# An antibody Fv against a Heimdallarchaeum RNase III domain-containing protein

A phenylalanine on one of the target's helices stood out at this site, offering a flat, nonpolar ring among charged neighbours. The target was an RNase III domain-containing protein from Heimdallarchaeum, possibly just one domain of it, and the binder was an antibody Fv. All structures and binding outcomes here were computed, and none was measured.

Target sequence: MDNSFLNKKKLNEIINNKQLAKFGDSVVNFVYSYALFKAYNILVGIKVSDYCLSEACKGSPLRDYVGTRKKKGELGDAVEAFIGYIVIQNESKLLEIVSNMVQFFKLTKIALKQPEEAICIKAFSFLIDKLFNEL

Starting Fv: VH: EVQLVQSGAEVKKPGASVKVSCKASGFTITSYAIHWVRQRPGQGLEWIGWIYPFVEVAMFDPKFQGKARITVDASISTAYLELSRLRSDDTAVYYCSRSMLDYWGQGTLVTVSS VL: AVVMTQTPLSLPVTLGQPASISCKSSQSFSEDGIKLYANWFQQRPGQSPKRLIYLTSKRASGVPDRFSGSGSGTDFTLKISRVEAEDLGVYYCWQDLNFIYTFGQGTKLEIK

A model of the two together, with the target as the first chain:
Amino acid sequence: MDNSFLNKKKLNEIINNKQLAKFGDSVVNFVYSYALFKAYNILVGIKVSDYCLSEACKGSPLRDYVGTRKKKGELGDAVEAFIGYIVIQNESKLLEIVSNMVQFFKLTKIALKQPEEAICIKAFSFLIDKLFNEL
Amino acid sequence: EVQLVQSGAEVKKPGASVKVSCKASGFTITSYAIHWVRQRPGQGLEWIGWIYPFVEVAMFDPKFQGKARITVDASISTAYLELSRLRSDDTAVYYCSRSMLDYWGQGTLVTVSS
Amino acid sequence: AVVMTQTPLSLPVTLGQPASISCKSSQSFSEDGIKLYANWFQQRPGQSPKRLIYLTSKRASGVPDRFSGSGSGTDFTLKISRVEAEDLGVYYCWQDLNFIYTFGQGTKLEIK
């Protein structure tokens, strides 16, 4: 697949795909939960909230592609579909995404006093930026 | 169309400070990492650092820690590089760029001489 | 910090002939197991750098297919299959492991 530039129409088709969003939901929950374990030795199963994903979308390059009238659920679905698509295209990205998120946690040293939602939002915004610019 | 437009050339004396601007259009400046890179005369590229305003994270090359500051004013879509305690070997063209260095400003010549 | 070492630093070529530039990194993975990818800039005289290749082998938008990137581990190569007059300039490899960007010294492509 040629990823040397972004086609607005193709990206919009991907991020509006409901089946990709449902698959991506499982991916984001896994990578976030596993990254917490690898970075902090915290063993939990996290369901990443729509609020986290929608705010992360707004703080990321995907904001420029999702339109200004999308609802919170639609913004979250866009993130899930985007990440799901990337993993479907290249299975090795699944563990690379985990490692990138772990590296983000360690190198930025996000304070434990920050609300859990703020940490989630920043981690996914950063991840989306990295993946978007690798397309 | 993504564009990064930088402020004009500056002439400074050793010991002074300079603040270079980089105005972004065609994207939401707070939703990307914004980089600064310099190129001294006849030499290669040197990365200074980046800032990602929404994420509230910045990273710098160790040799620029404490010398360089990177800030963003989202209301006017503008990033800034501030360099302090200028020396003659800080004479360079300074570039701003976006995440993964995909788009570049036109460069700003900063000349430091007595 | 990851060091990127380019060879040669100056590369005289004849138009229509191939050119090859090498870049070696001081490491191939981060502590957290993230693989190093090499990226390449072209800087024509008097211009800003332009991204040519990212993720070792992907061409950036608008880059002619005579440019190709390859490599693995610590060894990376930029190839130009047939050099054209507009290819004059300096070529840099770079990497962003651990969110710290480092660049090779540059290779000046000189057309005889």
């Amino acid at each position: 697949m040629d990823n040397s530039f972004l086609n607005k129409k193709k990206l919009n088709e991907i991020i509006n795909n409901k089946q990709l969003a449902k698959f991506g939901d499982s991916v984001v929950n896994f990578v976030y939960s596993y990254a917490l374990f690898k970075a902090y030795n915290i063993l939990v199963g996290i369901k990443v909230s729509d609020y986290c994903l929608s705010e992360a979308c707004k703080g990321s390059p995907l904001r420029d592609y999702v339109g200004t009238r999308k609802k919170k659920g639609e913004l979250g679905d866009a993130v899930e579909a985007f990440i799901g698509y990337i993993v479907i295209q290249n299975e090795s990205k699944l563990l690379e995404i985990v490692s990138n998120m772990v590296q983000f946690f360690k190198l930025t040293k996000i304070a434990l006093k920050q609300p859990e939602e703020a940490i989630c939002i920043k981690a996914f915004s950063f991840l989306i930026d990295k993946l978007f610019n690798e397309l | 169309e993504v564009q990064l437009v930088q402020s004009g050339a500056e002439v400074k004396k050793p010991g002074a400070s300079v603040k270079v601007s980089c105005k972004a259009s065609g994207f939401t400046i707070t939703s990307y990492a914004i980089h600064w890179v310099r190129q001294r005369p006849g030499q290669g590229l040197e990365w200074i650092g980046w800032i990602y305003p929404f994420v509230e994270v910045a990273m710098f090359d160790p040799k620029f820690q404490g010398k360089a500051r990177i800030t963003v004013d989202a209301s006017i879509s503008t990033a800034y590089l501030e360099l302090s305690r200028l020396r003659s070997d800080d004479t360079a063209v300074y570039y701003c760029s976006r995440s993964m260095l995909d788009y570049w400003g036109q460069g700003t010549l900063v000349t430091v001489s007595s | 910090a990851v060091v990127m070492t380019q060879t040669p630093l100056s590369l005289p070529v004849t138009l229509g002939q191939p050119a090859s530039i090498s870049c070696k990194s001081s490491q191939s993975f981060s502590e957290d197991g993230i693989k190093l990818y090499a990226n390449w800039f072209q800087q024509r005289p008097g211009q800003s750098p332009k991204r040519l290749i990212y993720l070792t082998s992907k061409r950036a938008s608008g880059v002619p297919d005579r440019f190709s990137g390859s490599g693995s581990g610590t060894d990376f190569t930029l190839k130009i299959s047939r050099v054209e007059a507009e290819d004059l300039g300096v070529y840099y490899c770079w990497q962003d492991l651990n969110f710290i960007y480092t660049f090779g010294q540059g290779t000046k492509l000189e057309i005889k």

Numbering runs sequentially along each chain and follows no antibody scheme. That phenylalanine, target F126, initially lay against heavy-chain W50, Y52 and V55 and light-chain F99. Each step was made on, and compared with, the best design so far, called the parent sequence.

## Heavy-chain S31R and V55A

Heavy-chain S31, in CDR-H1, hydrogen-bonded to the backbone of target K58 and touched S60. Heavy-chain V55, in CDR-H2, rested against target F104, K122, S125 and F126. With arginine and alanine in their places, the Fv was expected to be a stronger binder, and it became the parent sequence.

R31 kept the backbone bond and formed a salt bridge with target D64, which may have outweighed the nearby positive charge of target R63. A55 retained only target F104 and K122. Neither change was tested alone.

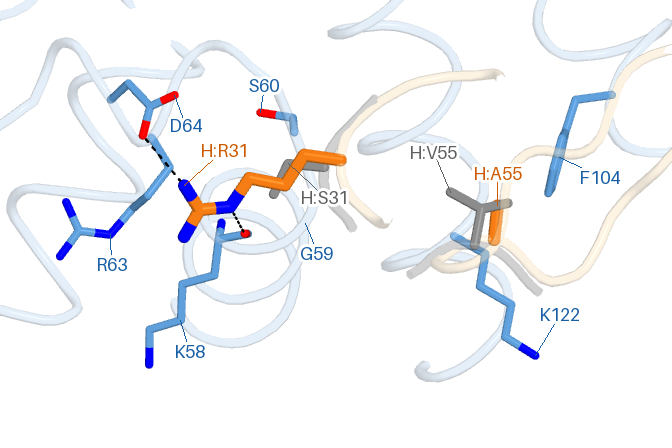
Heavy-chain S31R and V55A beside target K58, R63, D64, F104 and K122, with old side chains gray, new ones orange and target residues blue. Here and below, any dashes link polar atoms that lie close in one sampled model; the discussion ignores those that don't recur across predictions.

## Heavy-chain A33T and light-chain F99Y

Heavy-chain A33 only grazed target D129, while light-chain F99, in CDR-L3, lay against target N100, Q103, F126 and K130. This step was also expected to give a stronger binder, and both changes were kept.

T33 hydrogen-bonded to target D129, and Y99 stayed against target Q103, F126 and K130. Giving the carboxylate a hydroxyl partner was a plausible source of the gain.

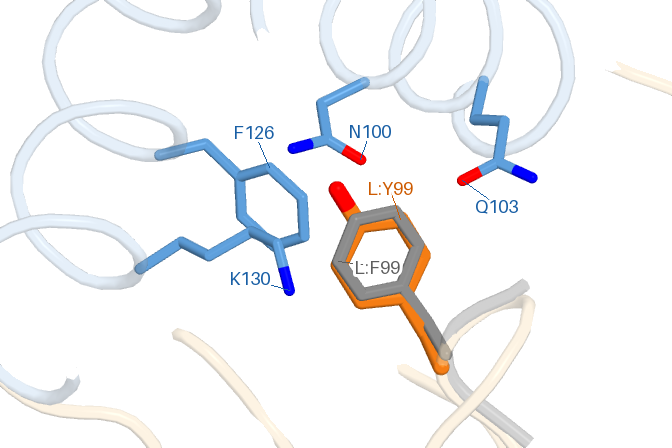
Light-chain F99Y with target N100, Q103, F126 and K130.

## Heavy-chain Y52E and light-chain Y54G

Heavy-chain Y52 hydrogen-bonded to the backbone of target G59 and S125 and pressed against S125 and F126. Light-chain Y54, a framework residue, touched target E134 and L135 and bonded to the latter's backbone. The variant was expected to be a far weaker binder and was dropped.

No reliable bound structure emerged. Removing both rings probably cost too much buried surface, and the glutamate may have been repelled by target D129.

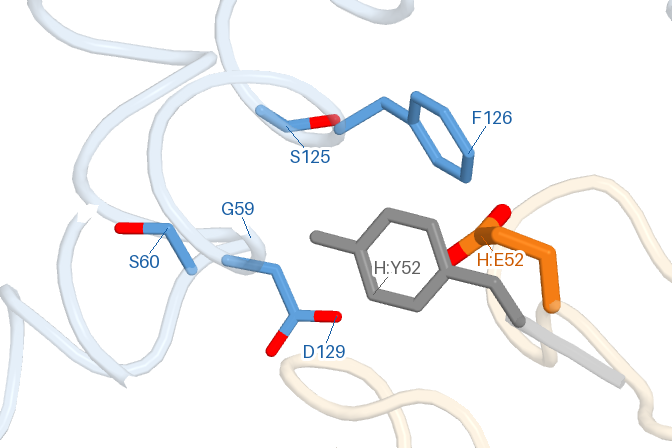
Heavy-chain Y52E, laid onto the parent's pose, near target G59, S125, F126 and D129.

## Heavy-chain R31D and light-chain I34T

Heavy-chain R31 held the salt bridge to target D64, and light-chain I34, in CDR-L1, leaned on target S99 and N100. A far weaker binder was expected from this pair, so the parent sequence stood.

The Fv could not be placed with confidence. Aspartate would have set a negative charge near target D64, although the smaller, more polar threonine may also have contributed.

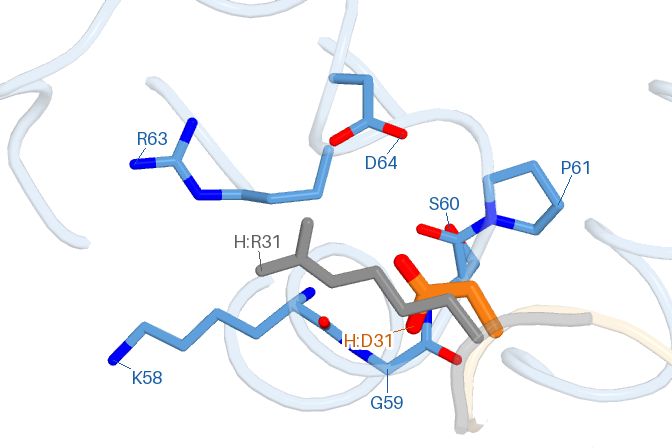
Heavy-chain R31D, overlaid on the parent's pose, with target K58, S60, R63 and D64.

## Heavy-chain M100L and light-chain S30N

Heavy-chain M100, in CDR-H3, touched target N133, and light-chain S30 just brushed target Q103. The result was expected to be a stronger binder and became the new parent sequence.

L100 reached target E134 as well as N133, and N30 hydrogen-bonded to target S99. Light-chain E31 gained a bond to target Q103, while light-chain D32 lost its salt bridge to target K106. The gain may have come from this rearranged polar network around CDR-L1.

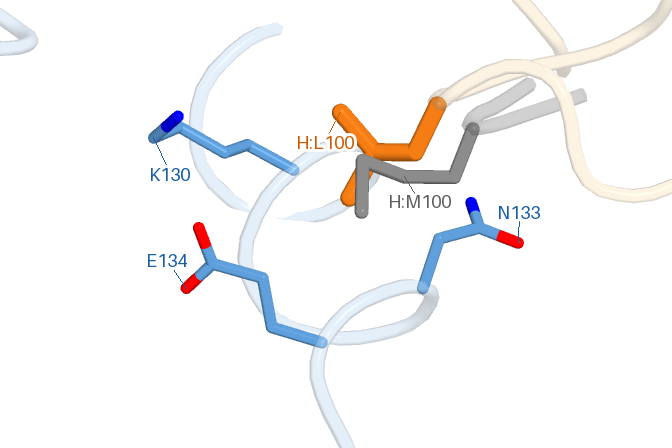
Heavy-chain M100L next to target K130, N133 and E134.

## Heavy-chain Y52W and light-chain Y99R

Heavy-chain Y52 still bonded to the target backbone and now also touched target D129. Light-chain Y99 lay on target Q103 and F126 and, in this parent, hydrogen-bonded to the side chain and backbone of target N100. The changed Fv was expected to be a much weaker binder and was set aside.

Its position on the target was uncertain. Tryptophan is bulkier and lacks tyrosine's hydroxyl, while arginine would have brought charge beside target F126. Either could have disrupted the fit.

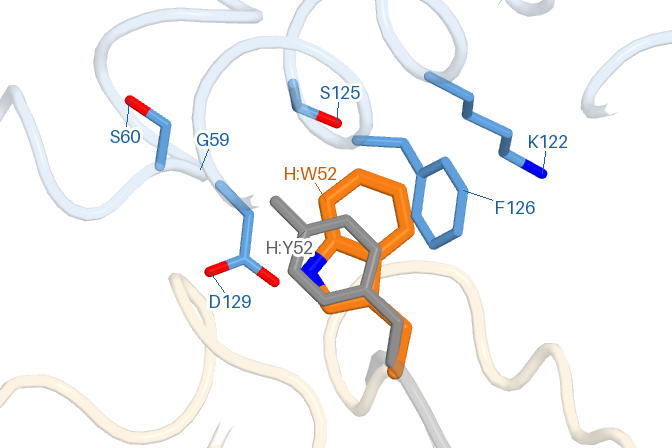
Heavy-chain Y52W, superposed on the parent's pose, among target G59, S125, F126 and D129.

## Light-chain L55F and A60L

Both positions lay in CDR-L2, where L55 touched target E134 and A60 had no lasting target contact. Enlarging them was expected to produce a far weaker binder, and neither change was kept.

No dependable pose was found. Crowding near target E134 or distortion of the loop was possible, but the contacts did not explain so large a loss.

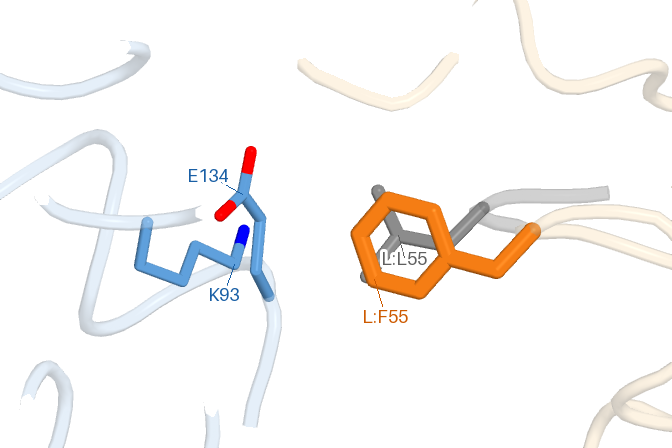
Light-chain L55F with target K93 and E134.

## Heavy-chain F54M and L100Y

Heavy-chain F54 nestled against target G59, I121 and S125, and heavy-chain L100 against target N133 and E134. This design was expected to be a far weaker binder, leaving the parent sequence in place.

M54 touched only target G59, while Y100 traded target E134 for K130. Light-chain N30 also lost its bond to target S99. The flexible methionine probably filled the hydrophobic spot at I121 poorly, though the bulky tyrosine may have shared the blame.

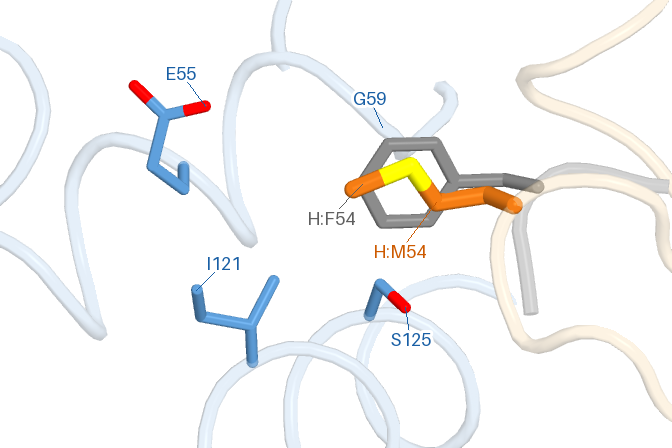
Heavy-chain F54M near target E55, G59, I121 and S125.

## Heavy-chain A55D and light-chain Y37T

Heavy-chain A55 sat against target F104 and K122. Light-chain Y37 touched target E96 and hydrogen-bonded to it. Together the changes were expected to make a much weaker binder, and they were discarded.

The Fv adopted a different pose, with D55 bonded to the backbone of target K113 and T37 making no stable contact. A carboxylate beside target F104 was probably unfavorable, and threonine was probably too short to reach E96.

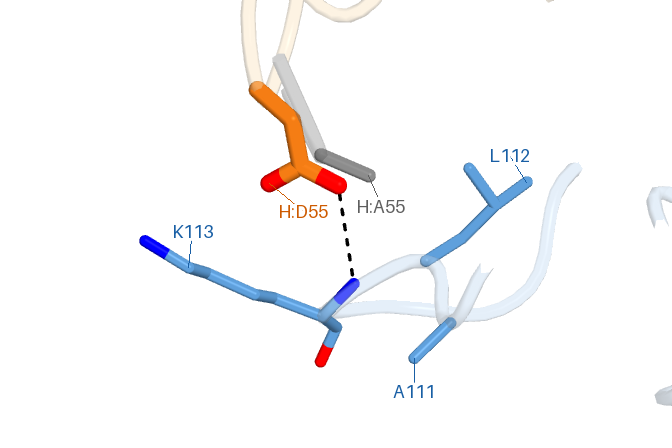
Heavy-chain A55D by target A111, L112 and K113, with the old binder laid onto the new pose.

## Heavy-chain F54W and light-chain E31Q

Heavy-chain F54 contacted target G59, I121 and S125. Light-chain E31 formed a hydrogen bond with target Q103 and a salt bridge with target K106. The variant was expected to be a weaker binder and was not kept.

Like methionine, W54 retained only target G59, suggesting that phenylalanine's shape suited this spot better. Neutral Q31 only skimmed target Q103 and K106, so the lost salt bridge could equally have been responsible.

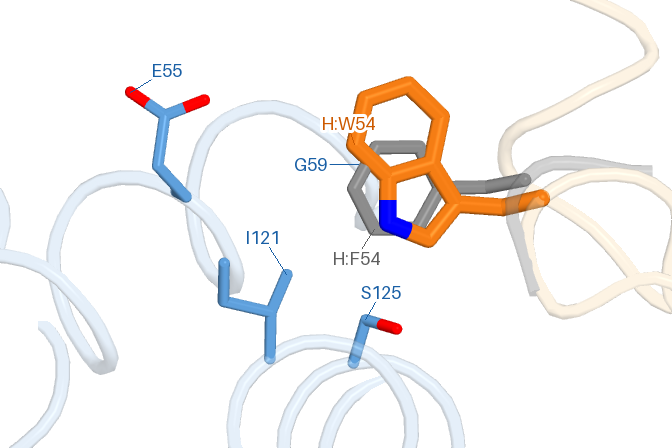
Heavy-chain F54W beside target E55, G59, I121 and S125.

## Heavy-chain Y32S and light-chain S61T

Heavy-chain Y32 rested on target P61, and light-chain S61 made glancing contact with target D2 and S4. Binding was expected to be about the same, and the parent sequence was retained.

S32 left target P61 and barely reached D129, while T61 had no regular contact. Heavy-chain S99 switched its hydrogen bond from target D129 to N133. The ring against P61 therefore seemed dispensable.

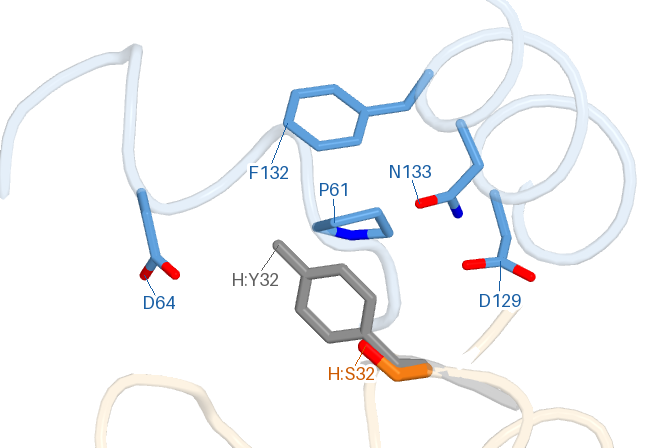
Heavy-chain Y32S with target P61, D64, D129, F132 and N133.

## Heavy-chain R31W and Y52K

Heavy-chain R31 reached from target K58 to D64, and heavy-chain Y52 linked target G59 to S125, F126 and D129. Replacing both was expected to yield a far weaker binder, so neither change went forward.

The complex could not be modelled with confidence. Tryptophan could not supply the salt bridge, and lysine offered no ring to target F126, which probably left both patches poorly matched.

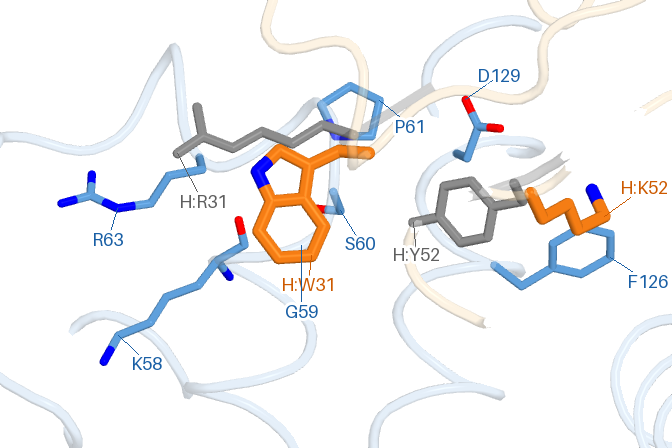
Heavy-chain R31W and Y52K, placed on the parent's pose, near target K58, R63, F126 and D129.

## Heavy-chain Y32M and light-chain Y99L

Heavy-chain Y32 touched target P61, while light-chain Y99 bonded to target N100 and lay against Q103 and F126. A weaker binder was expected, and the variant was dropped.

M32 kept target P61 and added F132. L99 still touched target Q103 and F126 but lost the bonds to N100. Since position 32 had tolerated serine, the leucine was the likelier cause.

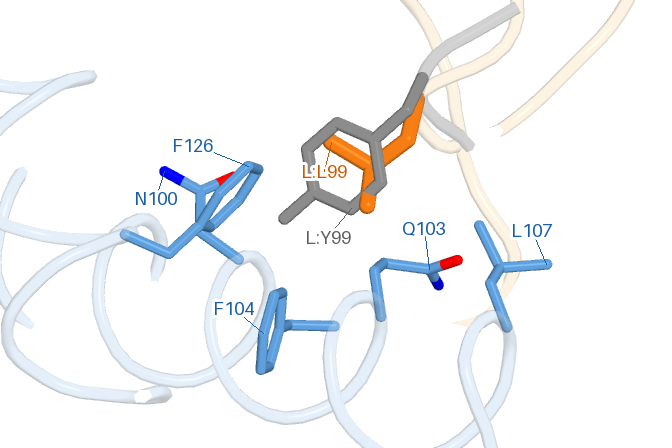
Light-chain Y99L among target N100, Q103, F104, L107 and F126.

## Heavy-chain T30I and light-chain Y99V

Heavy-chain T30 scarcely touched target G59, and light-chain Y99 spanned target N100, Q103 and F126. This Fv, too, was expected to be a weaker binder and did not replace the parent sequence.

I30 remained marginal. V99 lost target N100 and F126 and only brushed Q103 and L107, suggesting that valine was too small to fill the space.

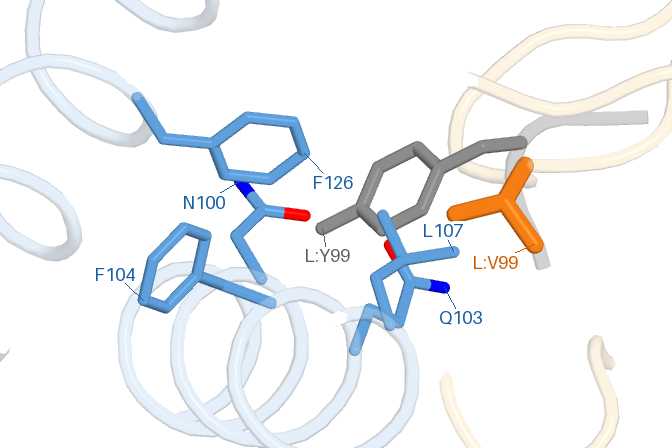
Light-chain Y99V with target N100, Q103, F104, L107 and F126.

## Heavy-chain L100M and light-chain Y99F

Heavy-chain L100 touched target N133 and E134, and light-chain Y99 held its bonds to target N100. Restoring both starting residues was expected to leave binding about the same, and the parent sequence stayed.

M100 touched only target N133. F99 lost the hydrogen bonds but lay against target N100, Q103, F126 and K130, so the ring seemed to matter more than the hydroxyl. This also hinted that heavy-chain A33T and light-chain S30N had driven the earlier gains, though neither was isolated.

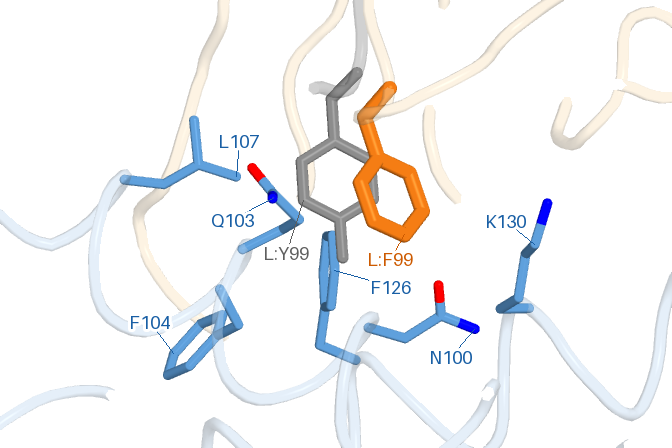
Light-chain Y99F beside target N100, Q103, F126 and K130.

## The best design

The best design carried heavy-chain S31R, A33T, V55A and M100L with light-chain S30N and F99Y. It was expected to be a far stronger binder than the starting Fv, and its interface was predicted with confidence.

Final Fv: VH: EVQLVQSGAEVKKPGASVKVSCKASGFTITRYTIHWVRQRPGQGLEWIGWIYPFAEVAMFDPKFQGKARITVDASISTAYLELSRLRSDDTAVYYCSRSLLDYWGQGTLVTVSS VL: AVVMTQTPLSLPVTLGQPASISCKSSQSFNEDGIKLYANWFQQRPGQSPKRLIYLTSKRASGVPDRFSGSGSGTDFTLKISRVEAEDLGVYYCWQDLNYIYTFGQGTKLEIK

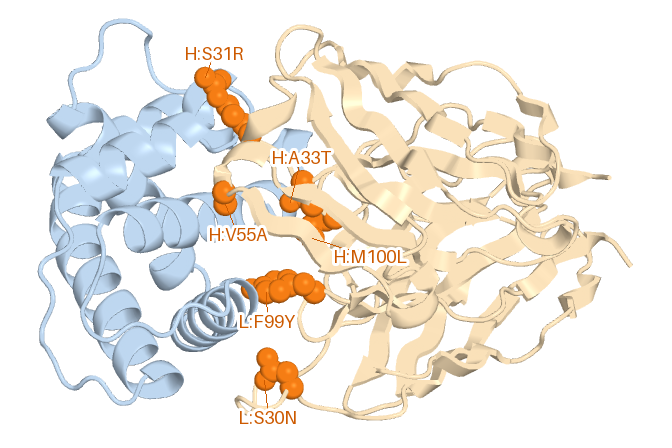
The whole final complex, with the target pale blue, the binder pale orange and side chains that differ from the start as orange spheres.

## What this target wants from a binder

The predictions favored aromatic rings around target F126, supplied by heavy-chain W50 and Y52 and by tyrosine or phenylalanine at light-chain 99. They also favored heavy-chain F54 against target I121 and a small nonpolar residue at heavy-chain 55 beside target F104.

Around that core, the favored designs paired heavy-chain R31 with target D64, light-chain E31 with target K106, and the hydroxyl of heavy-chain T33 with target D129. Light-chain N30, Y37 and Y54 hydrogen-bonded to target S99, E96 and L135, respectively. Heavy-chain 32 appeared tolerant, and heavy-chain 100 accepted leucine or methionine.

Because changes came in pairs, the cautions for single positions are inferences. The predictions argued against replacing heavy-chain R31, Y52 or F54, putting an acid at heavy-chain 55, removing the ring at light-chain 99, stripping the light-chain tyrosines at 37 and 54, or adding bulk to CDR-L2.